# Tuning a minibinder against a DUF1801 protein

The target is a bacterial DUF1801 domain-containing protein.

Target sequence: MKAVAVSVDAYITGFPPATQAVLKQLRSVINTTARQAEEKISYGMPAFILHGKNLLYYAGYKNHVALYAIPNVKEFQKDYSKYKTSGKGTIQFPLDKPLPVTLIKRIVKYRIQQLTPKP

Starting binder sequence: DEEEDVFEEFTEFPKELQDLIDSEMEDLQEDGDEDTFEELMEMLENFYKEAYRKIMNDPSLSPAERRKMADKLRKYKNSKKEEIEKLKRKKLQ

Folding the sequences together gives this model.
Amino acid sequence: MKAVAVSVDAYITGFPPATQAVLKQLRSVINTTARQAEEKISYGMPAFILHGKNLLYYAGYKNHVALYAIPNVKEFQKDYSKYKTSGKGTIQFPLDKPLPVTLIKRIVKYRIQQLTPKP
Amino acid sequence: DEEEDVFEEFTEFPKELQDLIDSEMEDLQEDGDEDTFEELMEMLENFYKEAYRKIMNDPSLSPAERRKMADKLRKYKNSKKEEIEKLKRKKLQ
């Protein structure tokens, strides 16, 4: 059994260079959109934590990167249809296409709202 | 009644992680190889280990609740492991 990476940097370094570039881009988009979130390894993969809860997870694979804990709501239905999704909270982005940065920012902002206590 | 509700919710452990496993299994049906099946099995094991640790460290659970939840988690992991292994044999034969 392969050891779990001790940091997000170590996790990303374990991938081929092209995959590292995409993972770094995904990491940066989430980080700059959710500036208050902290990153750590959770369940063996990178996660962003906000208000003590998991905001989003992401992972690299052979031919795609994936984003987990995404909102399953009507607002995103059309956008999600362009990608491979579970219909429940996962979305995959192929490595051979540009990341949809604007969509990812919208996802992050929606998740922030879901995790933010209301007055 | 309260124990039953917690037991049922947790037996599926975070739904997004269960969804992750199912989604990646579907991908492996199409283009899985030895390395990608091993990676998915490793992910499943890591999910199990962390969820198990959370059950064992939750002070709000009674010993009986803890055992029930751990048993359901183990059954889920074993069932998914068997599914992944069966898929691997079909795909790689």
């Amino acid at each position: 059994m392969k050891a779990v990476a001790v940091s997000v940097d170590a996790y990303i370094t374990g991938f081929p260079p092209a995959t590292q570039a995409v993972l770094k881009q995904l990491r940066s988009v989430i980080n700059t959109t959710a500036r208050q979130a902290e990153e750590k390894i959770s369940y063996g993969m990178p996660a962003f934590i906000l208000h003590g809860k998991n905001l989003l997870y992401y992972a690299g694979y052979k031919n795609h990167v994936a984003l987990y804990a995404i909102p399953n709501v009507k607002e995103f239905q059309k956008d999600y249809s362009k990608y491979k999704t579970s219909g429940k909270g996962t979305i995959q982005f192929p490595l051979d296409k540009p990341l949809p940065v604007t969509l990812i920012k919208r996802i992050v902002k929606y998740r922030i709202q879901q995790l933010t206590p209301k007055p | 009644d309260e124990e039953e509700d917690v037991f049922e919710e947790f037996t599926e452990f975070p739904k997004e992680l269960q969804d992750l496993i199912d989604s990646e299994m579907e991908d492996l049906q199409e283009d899985g190889d030895e390395d990608t099946f091993e990676e998915l099995m490793e992910m499943l094991e890591n999910f199990y280990k962390e969820a198990y640790r959370k059950i064992m460290n939750d002070p709000s659970l009674s010993p009986a609740e803890r055992r029930k939840m751990a048993d359901k988690l183990r059954k889920y992991k074993n069932s998914k492991k068997e599914e992944i292994e069966k898929l691997k044999r079909k795909k790689l034969q």

All structures and outcomes here are model predictions, and none comes from an experiment.

## Leu17→Ser and Glu50→Phe

The starting binder is the first reference, the design to beat. Its Leu17 (helix 2) and Glu50 (helix 3) both rest against target Tyr43, and Glu50 also hydrogen-bonds to that residue's backbone. If you tried Leu17→Ser with Glu50→Phe, what would you anticipate for predicted binding?

Result: A decline, so the reference stands. The model cannot place this mutant reliably. Losing a hydrophobic side chain and a hydrogen bond around Tyr43 may be responsible, but the two effects cannot be separated.

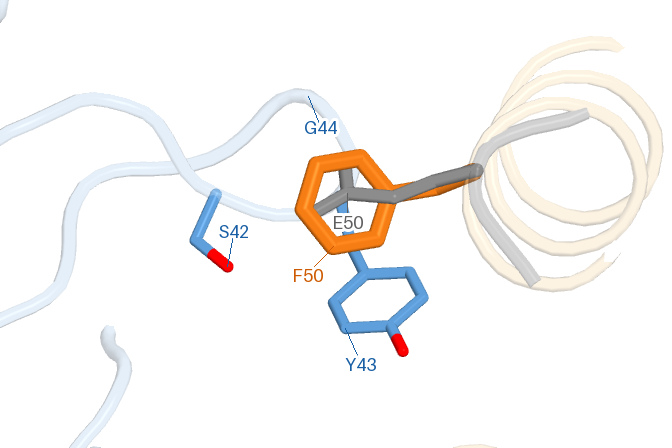
Glu50→Phe, overlaid on the earlier pose near target Ser42, Tyr43 and Gly44, with the old side chain gray, the new one orange and target residues blue. The close-ups each come from a single predicted structure, whose polar contacts are dashed; some don't hold up in repeat predictions, and the text doesn't count them.

## Ser23→Phe

Binder Ser23, in helix 2, only grazes target Thr90. Does Ser23→Phe show enhanced predicted affinity over the reference?

Result: Yes, enhanced, and this mutant becomes the reference. The ring lies against target Lys84, Thr85, Ser86, Thr90 and Gln92, while binder Asp19 gains a hydrogen bond to the backbone of target Gly89. Phenylalanine probably covers a surface that serine is too small to reach.

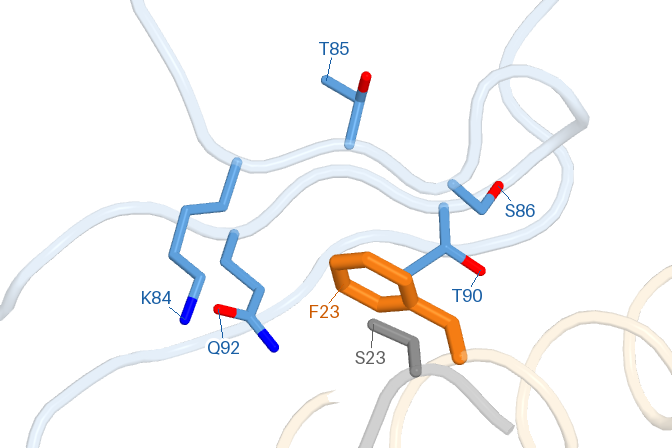
Ser23→Phe with target Lys84, Thr85, Ser86, Thr90 and Gln92.

## Met43→Tyr and Glu50→His

In helix 3, binder Met43 leans on target Tyr61, and Glu50 holds target Tyr43. For predicted binding, is Met43→Tyr with Glu50→His an upgrade or a downgrade?

Result: Neither; a sideways move that is not kept. The new tyrosine contacts target Ala59 and Tyr61 and hydrogen-bonds to Tyr11 and the Gly60 backbone. The histidine still touches target Tyr43 but loses the backbone bond. Gains and losses may cancel.

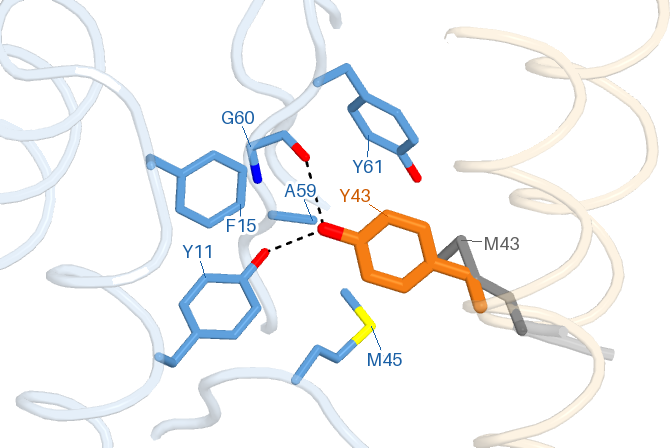
Met43→Tyr with target Tyr11, Ala59, Gly60 and Tyr61.

## Glu16→Trp

Binder Glu16, in helix 2, sits against target Tyr57 and Ala69. What would you expect Glu16→Trp to do to modelled binding?

Result: A decline, and the mutation is dropped. Tryptophan reaches target Tyr43, Met45, Tyr57 and Tyr68, but binder Pro14, Leu17 and Asp19 lose contact with target Tyr43, Tyr57 and Gly89, respectively. The bulky ring seems to displace its neighbours.

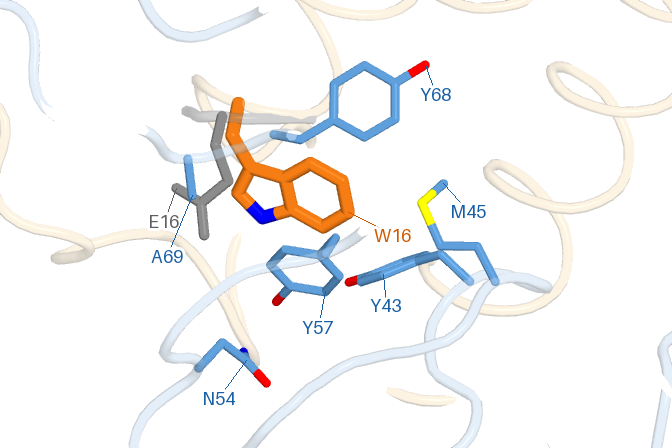
Glu16→Trp with target Tyr43, Met45, Tyr57, Tyr68 and Ala69.

## Lys54→Asn

In the reference, binder Lys54 of helix 3 just brushes target Tyr43. Is Lys54→Asn predicted to enhance affinity?

Result: Yes, and the mutant is the new reference. Asparagine hydrogen-bonds to target Tyr43, although binder Asp19 packs less against target Gly89. A short amide may hold this bond more steadily than a long, flexible lysine.

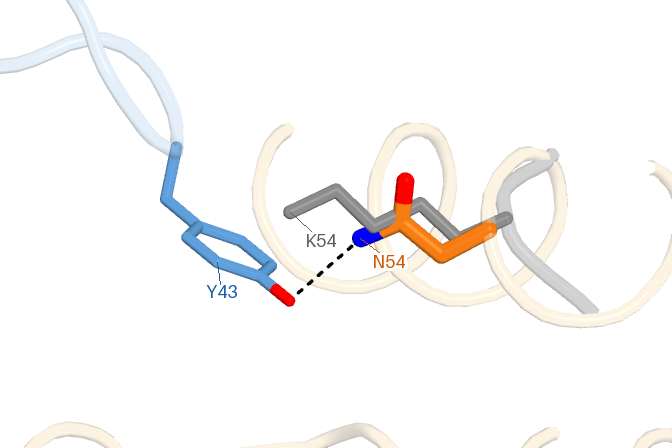
Lys54→Asn beside target Tyr43.

## Asp27→Thr and Lys77→Arg

Binder Asp27, in helix 2, forms a salt bridge with target Lys84 and a hydrogen bond with Gln92. Binder Lys77, in helix 4, has no lasting contact with the target. Is Asp27→Thr with Lys77→Arg a predicted upgrade or downgrade?

Result: An upgrade, so both mutations enter the reference. Thr27 keeps the bond to target Gln92 without the salt bridge, and Arg77 makes no consistent contact. The contacts do not explain the gain, and neither mutation can be credited alone.

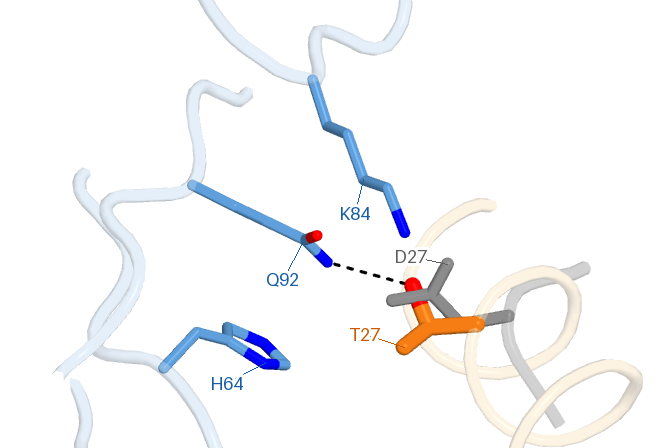
Asp27→Thr with target His64, Lys84 and Gln92.

## Leu17→Lys

Binder Leu17 now nestles among target Tyr43, Met45 and Tyr57. If you tried Leu17→Lys, how would predicted binding respond?

Result: A steep decline; leucine stays. Lysine touches both tyrosines and hydrogen-bonds to Tyr57, but loses Met45. Binder Asp19 also loses its bonds to target Ser86 and Gly89, and binder Lys15 comes near the like-charged target Lys88. This hydrophobic patch probably disfavors polar side chains, consistent with the earlier serine mutant.

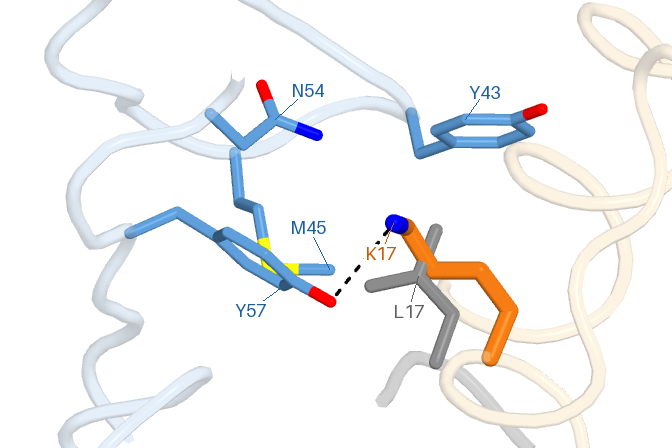
Leu17→Lys with target Tyr43, Met45 and Tyr57.

## Asp31→Glu

Binder Asp31, at the end of helix 2, makes only glancing contact with target Asn63. Does Asp31→Glu enhance computed affinity?

Result: No, it is comparable, and the reference is unchanged. The longer side chain hydrogen-bonds to target Asn63 and forms a salt bridge with Lys84. Such bonds may add little where water competes for them.

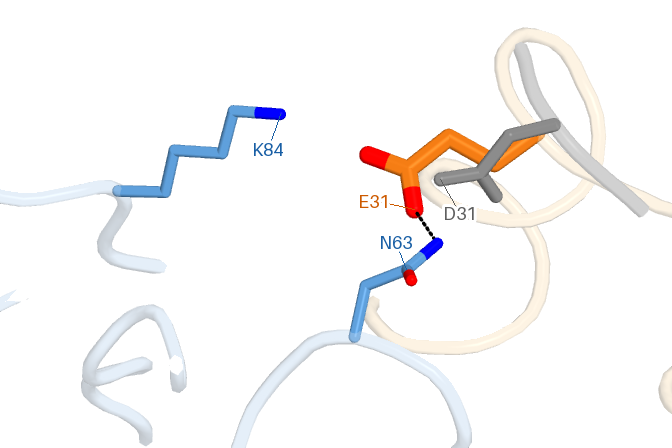
Asp31→Glu with target Asn63 and Lys84.

## Phe10→Pro and Lys72→Arg

Neither binder Phe10 (helix 1) nor Lys72 (helix 4) touches the target consistently. Is Phe10→Pro with Lys72→Arg an upgrade or a downgrade for modelled binding?

Result: Neither, and the pair is not kept. Both new residues also stay off the interface, which likely explains the tolerance.

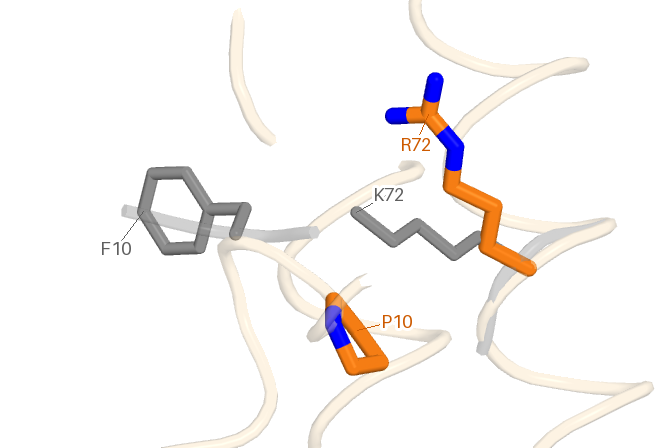
Phe10→Pro and Lys72→Arg, with the old binder overlaid on the new pose and no target residue near enough to draw.

## Thr36→Val

Binder Thr36, early in helix 3, rests against target Lys62. What would you anticipate for predicted binding with Thr36→Val?

Result: A large decline, so threonine stays. Valine is similar in size but loses the contact. Threonine's hydroxyl may suit this polar spot, though one lost contact hardly explains so large a drop.

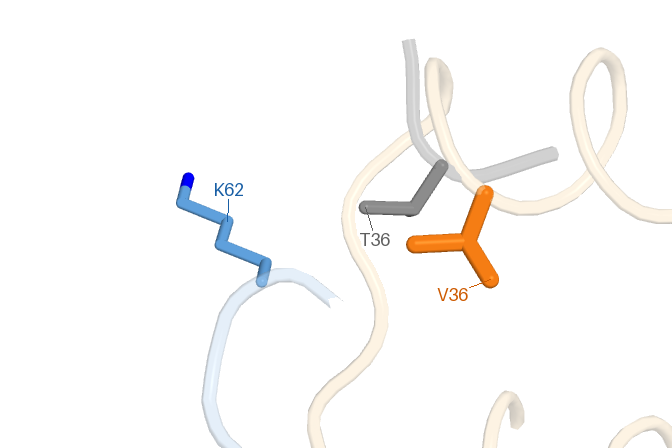
Thr36→Val beside target Lys62.

## Glu3→Val

Binder Glu3, in helix 1, has no regular partner on the target. Does Glu3→Val show enhanced predicted affinity?

Result: No, comparable, and it is not adopted. Valine only skims target Asn72, probably too lightly to matter.

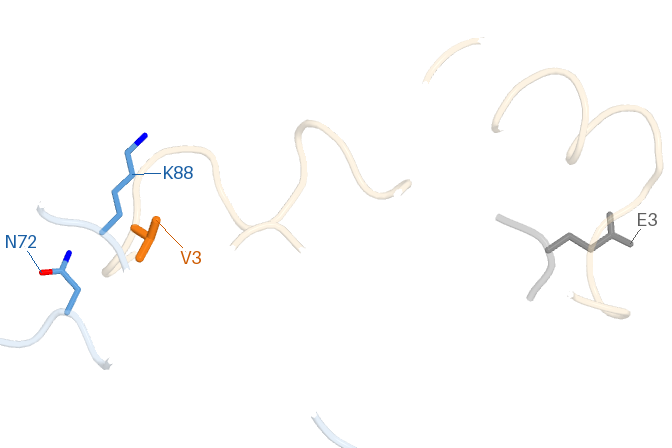
Glu3→Val near target Asn72 and Lys88, with the old binder overlaid on the new pose.

## Glu39→Arg

Binder Glu39, in helix 3, makes no sustained contact with the target. For computed binding, is Glu39→Arg an upgrade or a downgrade?

Result: A major downgrade, and it is discarded. Arginine hydrogen-bonds to the backbone of target Gly60, and binder Glu8 gains a salt bridge with target Lys53. However, binder Thr36 and Asn46 part from target Lys62 and Val4. The long, positive side chain may push helix 3 out of position on this lysine-rich target.

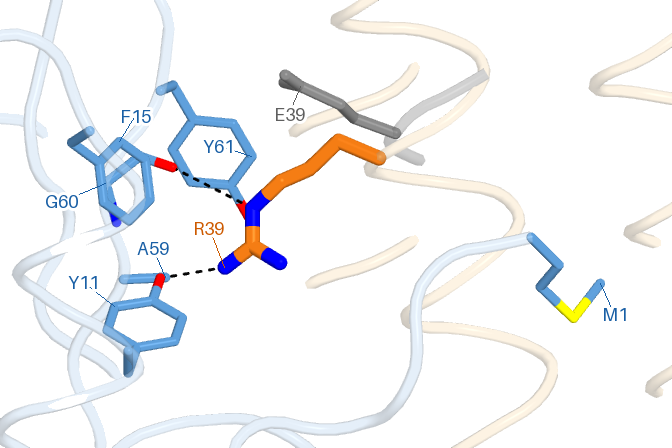
Glu39→Arg with target Met1, Tyr11, Ala59, Gly60 and Tyr61.

## Glu30→Val and Glu50→Asp

Binder Glu30, in helix 2, forms a salt bridge with target Lys84, while Glu50 touches target Tyr43 and bonds to its backbone. If you tried Glu30→Val with Glu50→Asp, what would you expect of predicted binding?

Result: A sharp decline, and neither is kept. Asp50 preserves both interactions with Tyr43, whereas Val30 loses touch with the target. The missing salt bridge is the likelier cause, although neither mutation is tested alone.

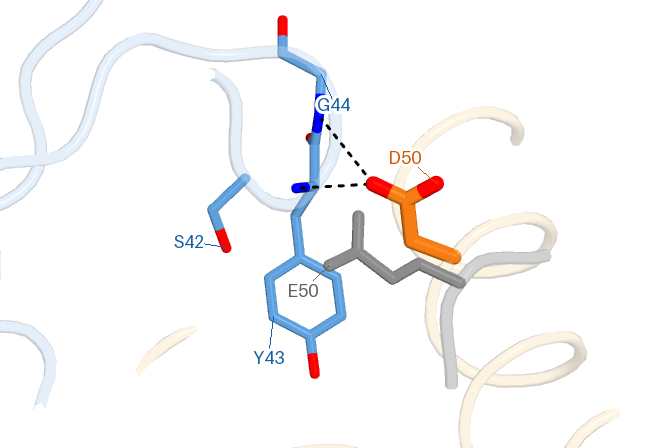
Glu50→Asp with target Ser42, Tyr43 and Gly44.

## Phe47→Pro

Binder Phe47, within helix 3, presses against target Tyr43 and Met45. Does Phe47→Pro enhance modelled affinity?

Result: No, it is greatly diminished; phenylalanine stays. Proline reaches only Tyr43, although binder Met43 now touches target Met45. The smaller residue probably leaves the hydrophobic patch underfilled and may also distort the helix.

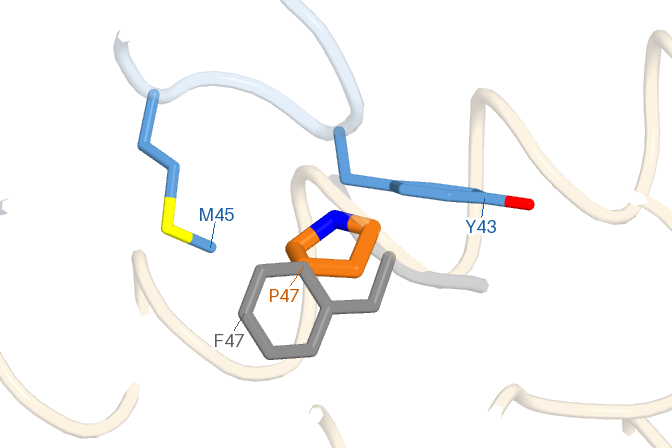
Phe47→Pro with target Tyr43 and Met45.

## Phe23→Leu and Thr27→Val

Binder Phe23 covers target Lys84, Thr85, Ser86, Thr90 and Gln92, and Thr27 hydrogen-bonds to that same glutamine. Is Phe23→Leu with Thr27→Val a predicted upgrade or downgrade?

Result: A severe downgrade, so the reference holds. Leu23 touches only target Ser86, and Val27, lacking a hydroxyl, loses its bond. Binder Asp19 also loses hydrogen bonds to target Ser86, Gly89 and Thr90. These interactions seem to support one another, but each mutation's share is unknown.

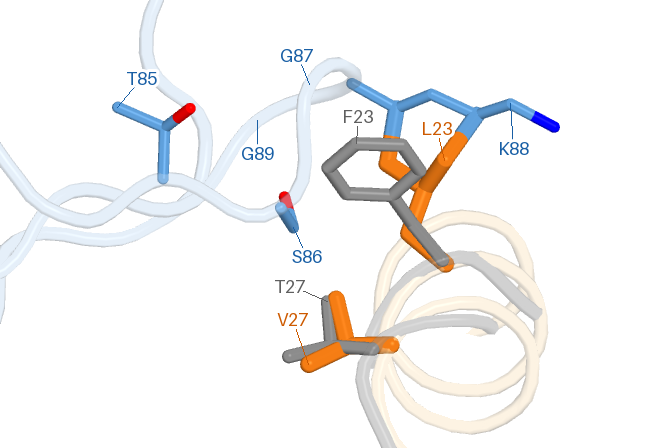
Phe23→Leu and Thr27→Val near target Thr85 through Gly89, with the old binder overlaid on the new pose.

## Asp19→Tyr

Binder Asp19, in helix 2, lies against target Lys88 and hydrogen-bonds to Ser86, Thr90 and the backbones of Gly89 and Thr90. What would you anticipate for computed binding with Asp19→Tyr?

Result: A large decline; aspartate stays. Tyrosine retains only the contact with Lys88. A compact carboxylate can accept several hydrogen bonds from this loop at once, which a bulky ring apparently cannot imitate.

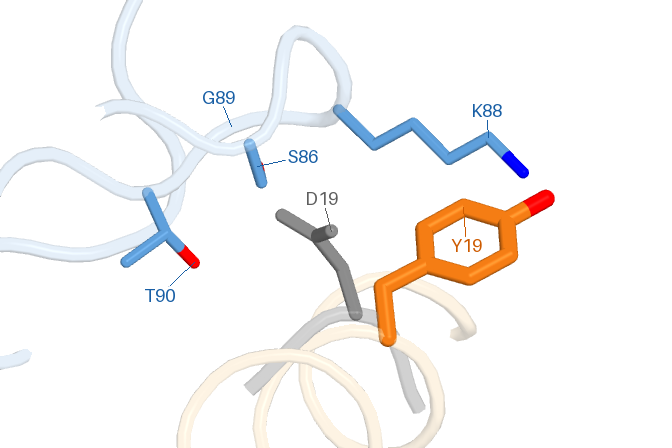
Asp19→Tyr with target Ser86, Lys88, Gly89 and Thr90.

## Leu20→Ala

Binder Leu20, in helix 2, contacts target Met45 and Tyr68. Does Leu20→Ala show enhanced predicted affinity?

Result: No, comparable, so leucine is retained. Alanine touches only Tyr68, but binder Asp35 gains a salt bridge with target Lys62, and binder Glu39 reaches target Tyr61 and the Lys62 backbone. These additions may offset the lost packing.

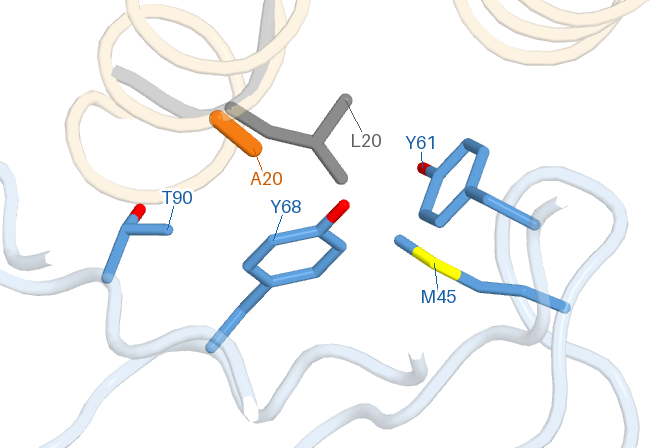
Leu20→Ala with target Met45, Tyr61, Tyr68 and Thr90.

## Glu24→Leu and Phe47→Ile

Binder Glu24, in helix 2, leans on target Tyr61 and hydrogen-bonds to His64, Tyr68 and Gln92. Binder Phe47 covers target Tyr43 and Met45. For predicted binding, is Glu24→Leu with Phe47→Ile an upgrade or a downgrade?

Result: A major downgrade, and both are discarded. Leu24 loses the hydrogen bonds and only grazes Tyr61, while Ile47, like proline, misses Met45. Binder Thr27 and Thr36 also lose their partners, though Glu50 gains contact with target Ser42. Either mutation could account for the drop.

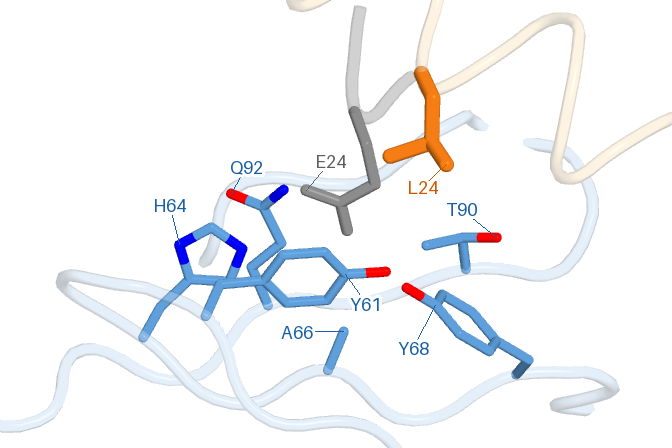
Glu24→Leu with target Tyr61, His64, Tyr68 and Gln92.

## The final design

The best design carries Ser23→Phe, Asp27→Thr, Lys54→Asn and Lys77→Arg. It is predicted to bind far better than the starting binder, with a confidently modelled interface.

Final binder sequence: DEEEDVFEEFTEFPKELQDLIDFEMETLQEDGDEDTFEELMEMLENFYKEAYRNIMNDPSLSPAERRKMADKLRKYRNSKKEEIEKLKRKKLQ

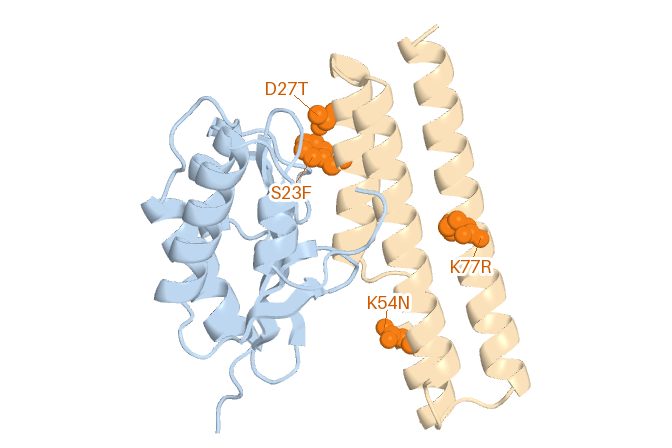
The final complex, with the target pale blue, the binder pale orange and side chains that differ from the start as orange spheres.

## What this target wants from a binder

The predictions favor an interface carried by binder helices 2 and 3. Hydrophobic Leu17 and Phe47 cover target Tyr43 and Met45, with Asn54 hydrogen-bonding to that tyrosine. A broad ring at binder position 23 spans target Lys84 to Ser86, Thr90 and Gln92.

Around this packing, the predictions favor well-placed polar groups: binder Asp19 at the target's Ser86 to Thr90 stretch, and Thr36 beside target Lys62. Evidence from paired mutations also supports binder Glu24 facing target His64, Tyr68 and Gln92, Thr27 bonding to Gln92, and Glu30 opposite Lys84. Binder positions 3, 10, 20, 31 and 72 tolerate the substitutions tried.

The predictions argue against lysine at binder position 17, arginine at 39, large rings at 16 or 19, proline at 47, and trading established hydrogen bonds for hydrophobic side chains. Extra contacts do not guarantee better predicted binding, especially when neighbouring ones are lost.